Interviewer: The starting design is an 89-residue minibinder: SEGAQALLNALKAQQVDKEVKVFEQLRAKVKELEAAIAAKKKSKKDSEDEKEELAQVEKALARFKAEIKELASALPDQGYVSSVLKAIA

Its target is a helix-turn-helix type 11 domain-containing protein from Arcobacter cloacae, or possibly one domain of it: MMNNYALSHKIVSKIIKLSIQNTLKSDQKVLALMKENSKITIYELMEKLSMSESGIKKVIKKLKDENIISGVGSLKSGYWEIIPKVEDK

Structure prediction before any mutation:
């Protein structure tokens, strides 16, 4: 059995690792939510992902720059389009 | 174990703190939009986009408030829970 010191370090390391993984997966979480609801708003993304407005906008900018998504239409009638990446073949 | 439960509670409290910060950003956004609507009314400009955005923010706030209450209520520290409920009141 691990002593209490070793067990405590293992648990703290796991919490740190999960925090890093959660941050690194923001792109995937945003994409999944856009697929579920193509009309999802930035404010709904903030609520569902517990991210700041600037954090959400940064992820969206990254996804747009990588040609993974496109915003189509106006504020009221707009939606997110997921762009398939097949051109490298 | 007591150590594992304490760390789980700390992780939940960390998540609650994160959500309260995002909730406060949304509340600040409401005030920003209300000010923009008032300014446009004074200058006789159309504010329909701002009104639509305000409705989106208010919908996210209402859902987020309910979620924060639920998550915080699971924590054992009643003083902390009370402070969270006051912050999102």
């Amino acid at each position: 059995m691990m002593n209490n010191y070793a067990l405590s370090h293992k648990i703290v390391s796991k919490i740190i690792k999960l925090s890093i993984q959660n941050t690194l997966k923001s792109d995937q979480k945003v994409l999944a939510l856009m697929k579920e609801n193509s009309k999802i708003t930035i404010y709904e993304l903030m609520e569902k992902l517990s991210m700041s407005e600037s954090g959400i906008k940064k992820v969206i900018k990254k996804l747009k720059d990588e040609n993974i998504i496109s915003g189509v239409g106006s504020l009221k009638s707009g939606y997110w389009e997921i762009i398939p990446k097949v051109e490298d073949k | 174990s007591e150590g594992a439960q304490a760390l789980l509670n700390a992780l939940k409290a960390q998540q609650v703190d994160k959500e309260v910060k995002v909730f406060e950003q949304l509340r600040a956004k409401v005030k920003e939009l209300e000010a923009a609507i008032a300014a446009k009314k004074k200058s006789k400009k159309d504010s329909e986009d701002e009104k639509e955005e305000l409705a989106q923010v208010e919908k996210a706030l209402a859902r987020f408030k309910a979620e924060i209450k639920e998550l915080a209520s699971a924590l054992p520290d009643q003083g902390y829970v009370s402070s969270v409920l006051k912050a999102i009141a």

How does the binder sit?

Designer: Every structure and outcome here is a computed prediction, with no measurement behind it. The binder's first helix lays Val22 and Leu26 against the target's Met46, and its second surrounds the target's Tyr43 with Glu53, Val57 and Ala60. Binder Arg63 forms salt bridges with the target's Glu44 and Glu47. This design is our initial reference, meaning the best so far.

Interviewer: Take K12I+E52V. In the binder's first helix, Lys12 has no steady partner, while Glu52 in the second rests on the target's Leu75 and Lys76. Suppose I claim this mutant binds better. Do you agree?

Designer: I agree, it is predicted to bind better, and it becomes the reference. Ile12 meets the target's Ile11 and Ile15, and Val52 keeps the old partners. Binder Leu11, Gln15 and Glu67 also gain contacts along the target's Ile11 helix. Covering that hydrophobic surface probably helps, though neither mutation can be credited alone.

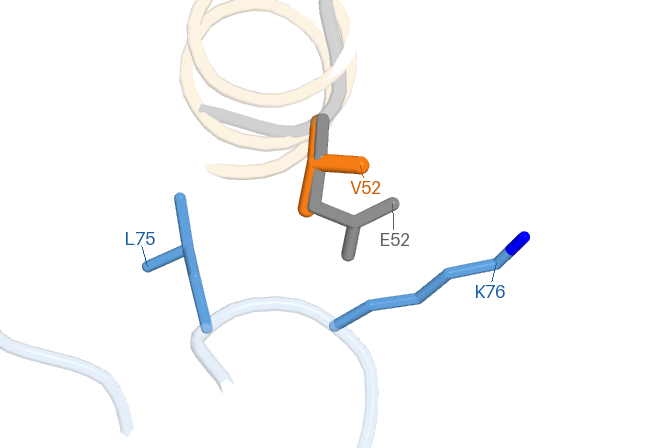
E52V is overlaid near target Leu75 and Lys76, with the old side chain gray, the new one orange and target residues blue. Here and below, any dashes link polar atoms that lie close in one sampled model; the text counts only contacts that most of the models share.

Interviewer: How does L26K+E67I compare? Binder Leu26 lies against the target's Tyr43 and Met46, and Glu67 forms a salt bridge with its Lys14.

Designer: It is predicted to fall far below the reference, and no reliable pose emerges. Putting a charge into a hydrophobic contact could be responsible, as could losing the salt bridge.

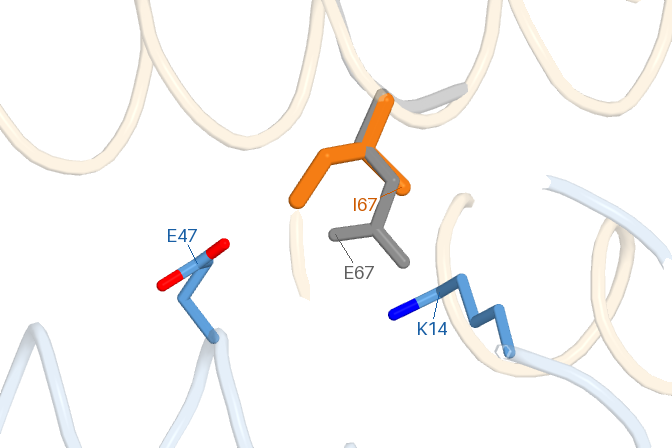
E67I is overlaid on the reference pose beside target Lys14 and Glu47.

Interviewer: Leu71, in the binder's second helix, touches the target's Ile11 and Lys14. Would L71V make the complex more or less stable?

Designer: Less stable, by prediction. Valine keeps Ile11 but loses Lys14, and binder Leu11 and Glu70 lose packing too. The shorter side chain probably lacks the reach.

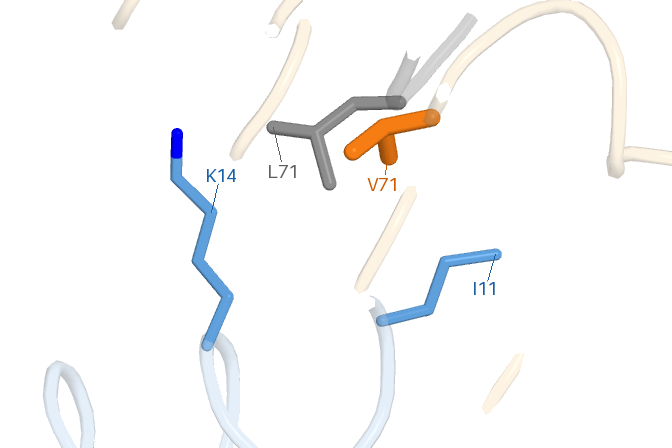
L71V is shown with target Ile11 and Lys14.

Interviewer: Binder Leu8, in the first helix, leans on the target's Ile15. Would you agree that L8I improves binding?

Designer: No, predicted binding is about equal, so leucine stays. Ile8 has no steady contact, and binder Leu11 also comes off Ile15, suggesting that these contacts are dispensable.

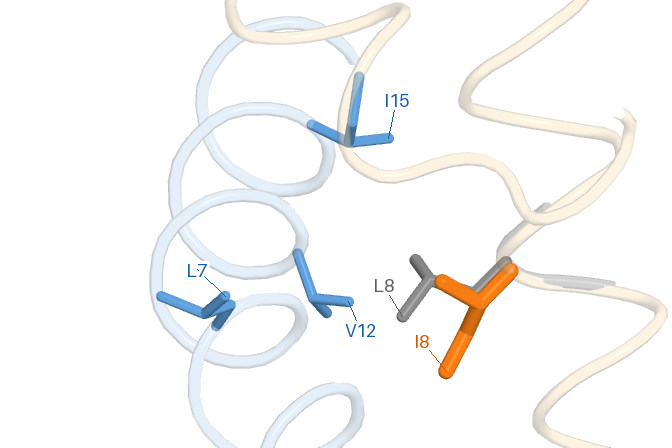
L8I is shown with target Leu7, Val12 and Ile15.

Interviewer: How do you rate R63W? Binder Arg63 pairs with the target's Glu44 and Glu47, although its Lys48 puts a like charge nearby.

Designer: Far below the reference in the prediction, with no trustworthy placement of the binder. Tryptophan is bulky and uncharged, so it probably cannot replace arginine's hold on that acidic pair.

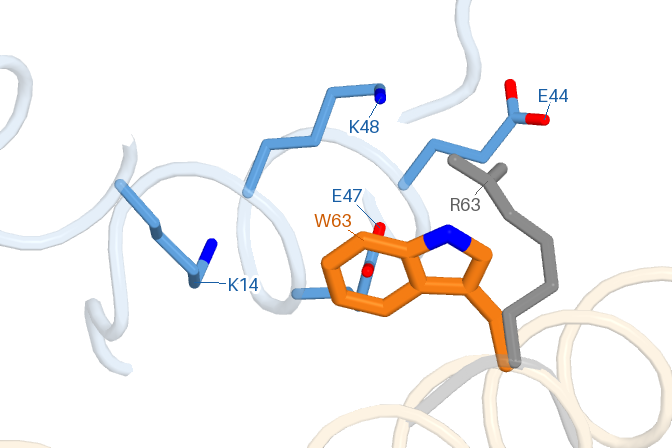
R63W is overlaid on the reference pose near target Lys14, Glu44, Glu47 and Lys48.

Interviewer: Gln5, early in the binder's first helix, has no lasting target contact. Would Q5D raise or lower the complex's stability?

Designer: It is expected to be about equally stable, and the reference stands. Aspartate finds no partner either, which probably explains why the added charge matters little.

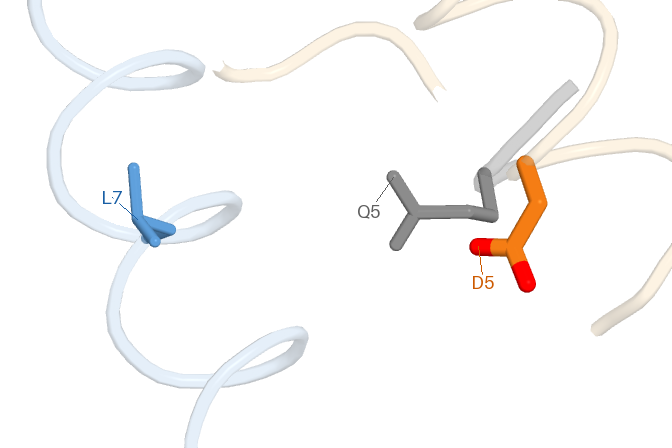
Q5D is shown with target Leu7.

Interviewer: Lys59, in the binder's second helix, only grazes the target's Glu44. I claim K59R binds better. Agree or disagree?

Designer: Disagree; it is predicted to bind worse. Arg59 has no steady contact, while binder Glu48 gains packing against the target's Lys76. These small shifts don't explain the loss.

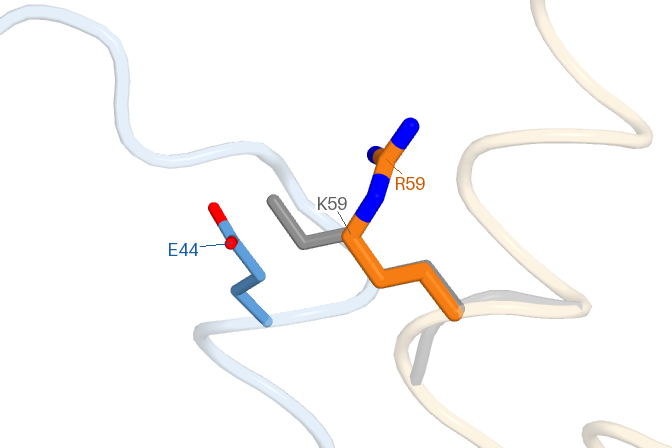
K59R is shown with target Glu44.

Interviewer: Binder Ala60 sits against the target's Tyr43. How does A60P measure up?

Designer: It is predicted to outperform the reference and is carried forward. Pro60 touches the target's Tyr43, Glu44 and Glu47. Proline usually disrupts a helix, but here its compact ring may fit the surface well enough to repay that cost.

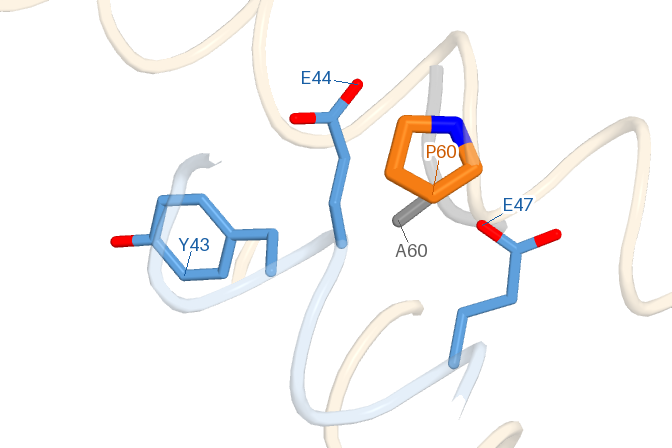
A60P is shown with target Tyr43, Glu44 and Glu47.

Interviewer: The binder's Asn9 brushes the target's Leu7, and the binder's Glu53 packs against and hydrogen-bonds to the target's Tyr43. Is the complex more or less stable with N9M+E53F?

Designer: Far less stable, as modelled, and the pose becomes uncertain. Phenylalanine cannot make glutamate's hydrogen bond, a plausible cause, but its effect can't be separated from the methionine's.

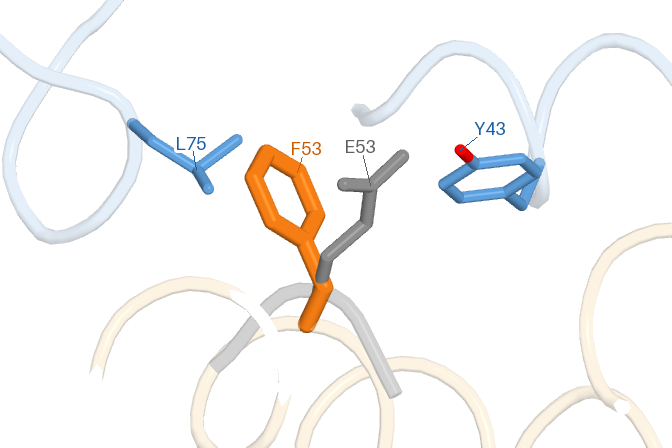
E53F is overlaid on the reference pose near target Tyr43 and Leu75.

Interviewer: Binder Glu67 has both packing and a salt bridge with the target's Lys14. Is it fair to claim that E67S binds better?

Designer: No, computed binding is about the same, and glutamate stays. Ser67 hydrogen-bonds to Lys14, and binder Leu8 picks up the target's Val12. A neutral polar partner apparently suffices for this lysine.

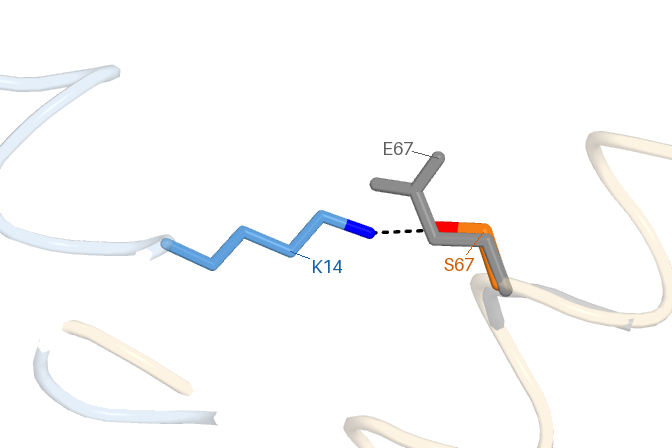
E67S is shown with target Lys14.

Interviewer: Assess Q15N+D49E. Binder Gln15 touches the target's Leu18 and hydrogen-bonds to its Ser50, while Asp49, in the binder's second helix, just reaches the target's Leu75.

Designer: It is expected to underperform the reference. Asn15 instead meets the target's Ile15, and Glu49 its Lys76, while binder Val52 and Gln56 lose their hold on Leu75. The losses at either Ser50 or Leu75 could be responsible.

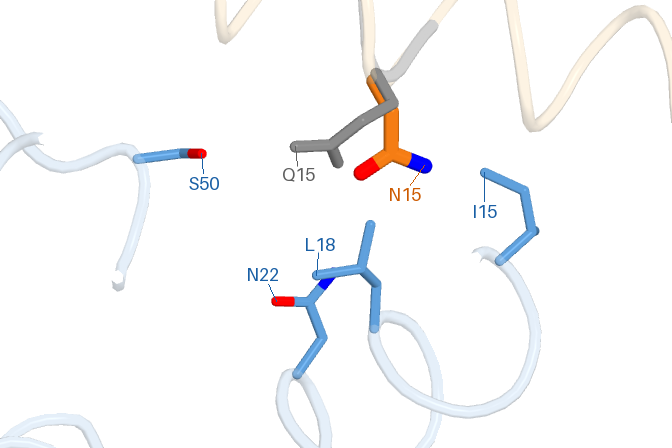
Q15N is shown with target Ile15, Leu18, Asn22 and Ser50.

Interviewer: Binder Gln25 rests on the target's Ser52 and hydrogen-bonds to the backbone of the target's Glu53. Beside it, Leu26 covers the target's Tyr43 and Met46. What would Q25N+L26M do to the complex's stability?

Designer: The predicted complex is far less stable. Asn25 keeps the backbone bond, and both new residues touch Met46, but their contacts with Ser52 and Tyr43 are gone. The two chains' Glu53 residues also come close, so repulsion may compound poorer packing.

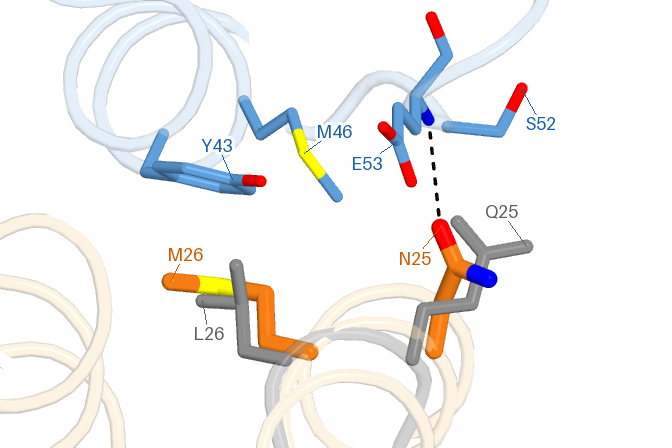
Q25N+L26M is shown with target Tyr43, Met46, Ser52 and Glu53.

Interviewer: Glu70, in the binder's second helix, forms a salt bridge with the target's Lys10. Say I call E70Q the better binder. Do you agree?

Designer: I disagree; predicted binding is about equal, so the reference is unchanged. Gln70 only skims the target's Leu7, Lys10 and Ile11, suggesting that the salt bridge adds little overall.

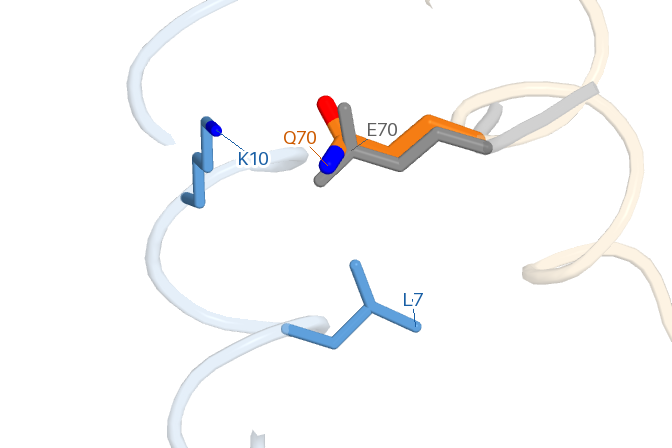
E70Q is shown with target Leu7 and Lys10.

Interviewer: Lys18, in the binder's first helix, lies against the target's Ser50. How does K18H fare?

Designer: It is predicted to do worse than the reference. His18 keeps that contact and adds a hydrogen bond to Ser50's backbone, but binder Gln15 loses its own bond to Ser50. That may be a poor trade.

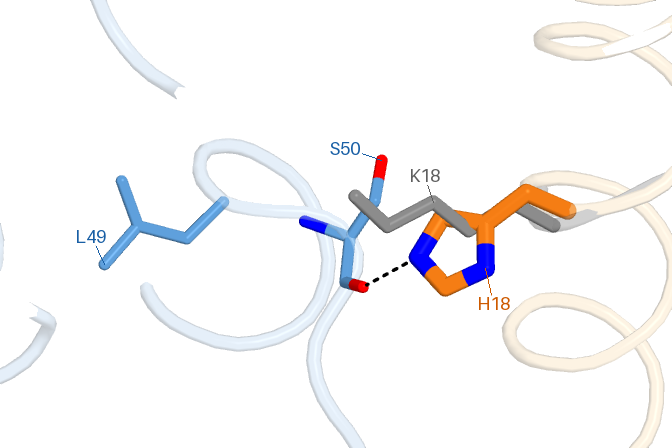
K18H is shown with target Leu49 and Ser50.

Interviewer: Q25N+L71V shortens binder Gln25, at the target's Ser52 and Glu53, and binder Leu71, by the target's Ile11. Is that complex more or less stable?

Designer: Far less stable in the prediction, with no dependable pose. L71V alone hurts an earlier reference, and both mutants containing Q25N do very poorly. Glutamine's length may therefore matter, though Q25N never appears alone.

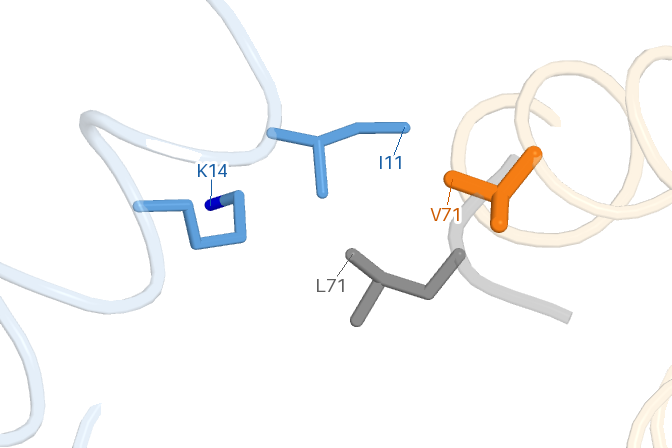
L71V is overlaid on the reference pose near target Ile11 and Lys14.

Interviewer: Phe64, in the binder's second helix, packs against the target's Glu47. I claim F64D binds better. Agree or disagree?

Designer: Agree, it is predicted to bind better and becomes the reference. Asp64 hardly reaches Glu47, and binder Lys18 comes off the target's Ser50. The contacts don't explain the gain, especially with a new negative charge near a glutamate.

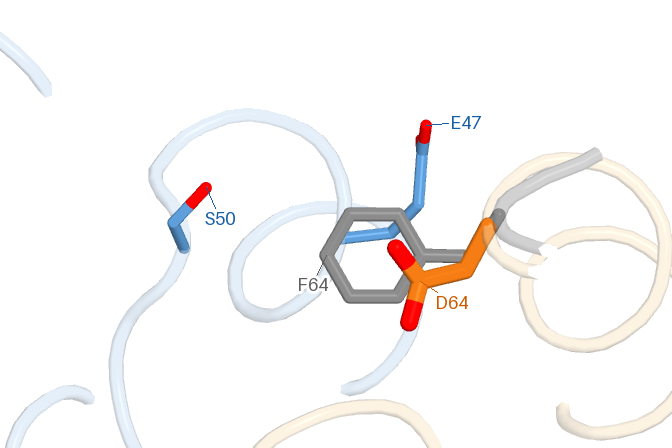
F64D is shown with target Glu47 and Ser50.

Interviewer: Which design is best overall?

Designer: The one carrying K12I+E52V+A60P+F64D, which has a confidently modelled interface and is predicted to bind far better than the start: SEGAQALLNALIAQQVDKEVKVFEQLRAKVKELEAAIAAKKKSKKDSEDEKVELAQVEKPLARDKAEIKELASALPDQGYVSSVLKAIA

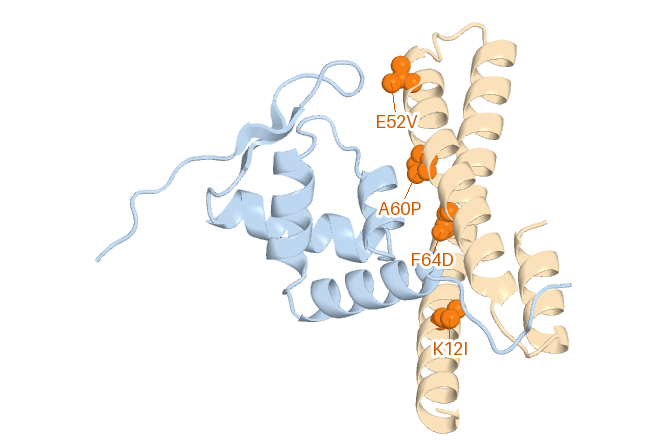
The whole final complex shows the target in pale blue, the binder in pale orange and the side chains changed from the start as orange spheres.

Interviewer: So what does this target want from a binder?

Designer: The predictions favor close packing around the target's Tyr43 and Met46, supplied by binder Val22, Leu26, Val57 and Pro60, with binder Glu53 hydrogen-bonding to the tyrosine. They favor arginine at binder position 63 for the target's Glu44 and Glu47, and hydrophobic side chains with enough reach, such as binder Ile12 and Leu71, on the target's Ile11 and Ile15 patch. Glutamines at binder positions 15 and 25 seem suited to the target's Ser50 and the backbone beyond it, although the evidence for binder positions 12, 15, 25, 26 and 53 comes only from paired mutations.

Elsewhere on the binder, aspartate is preferred to phenylalanine at 64, and lysine to histidine at 18 or arginine at 59, while 67 and 70 each tolerate a neutral polar replacement. The predictions argue against shortening Leu71 or those glutamines, putting charge at 26, and swapping Glu53 or Arg63 for bulky aromatics.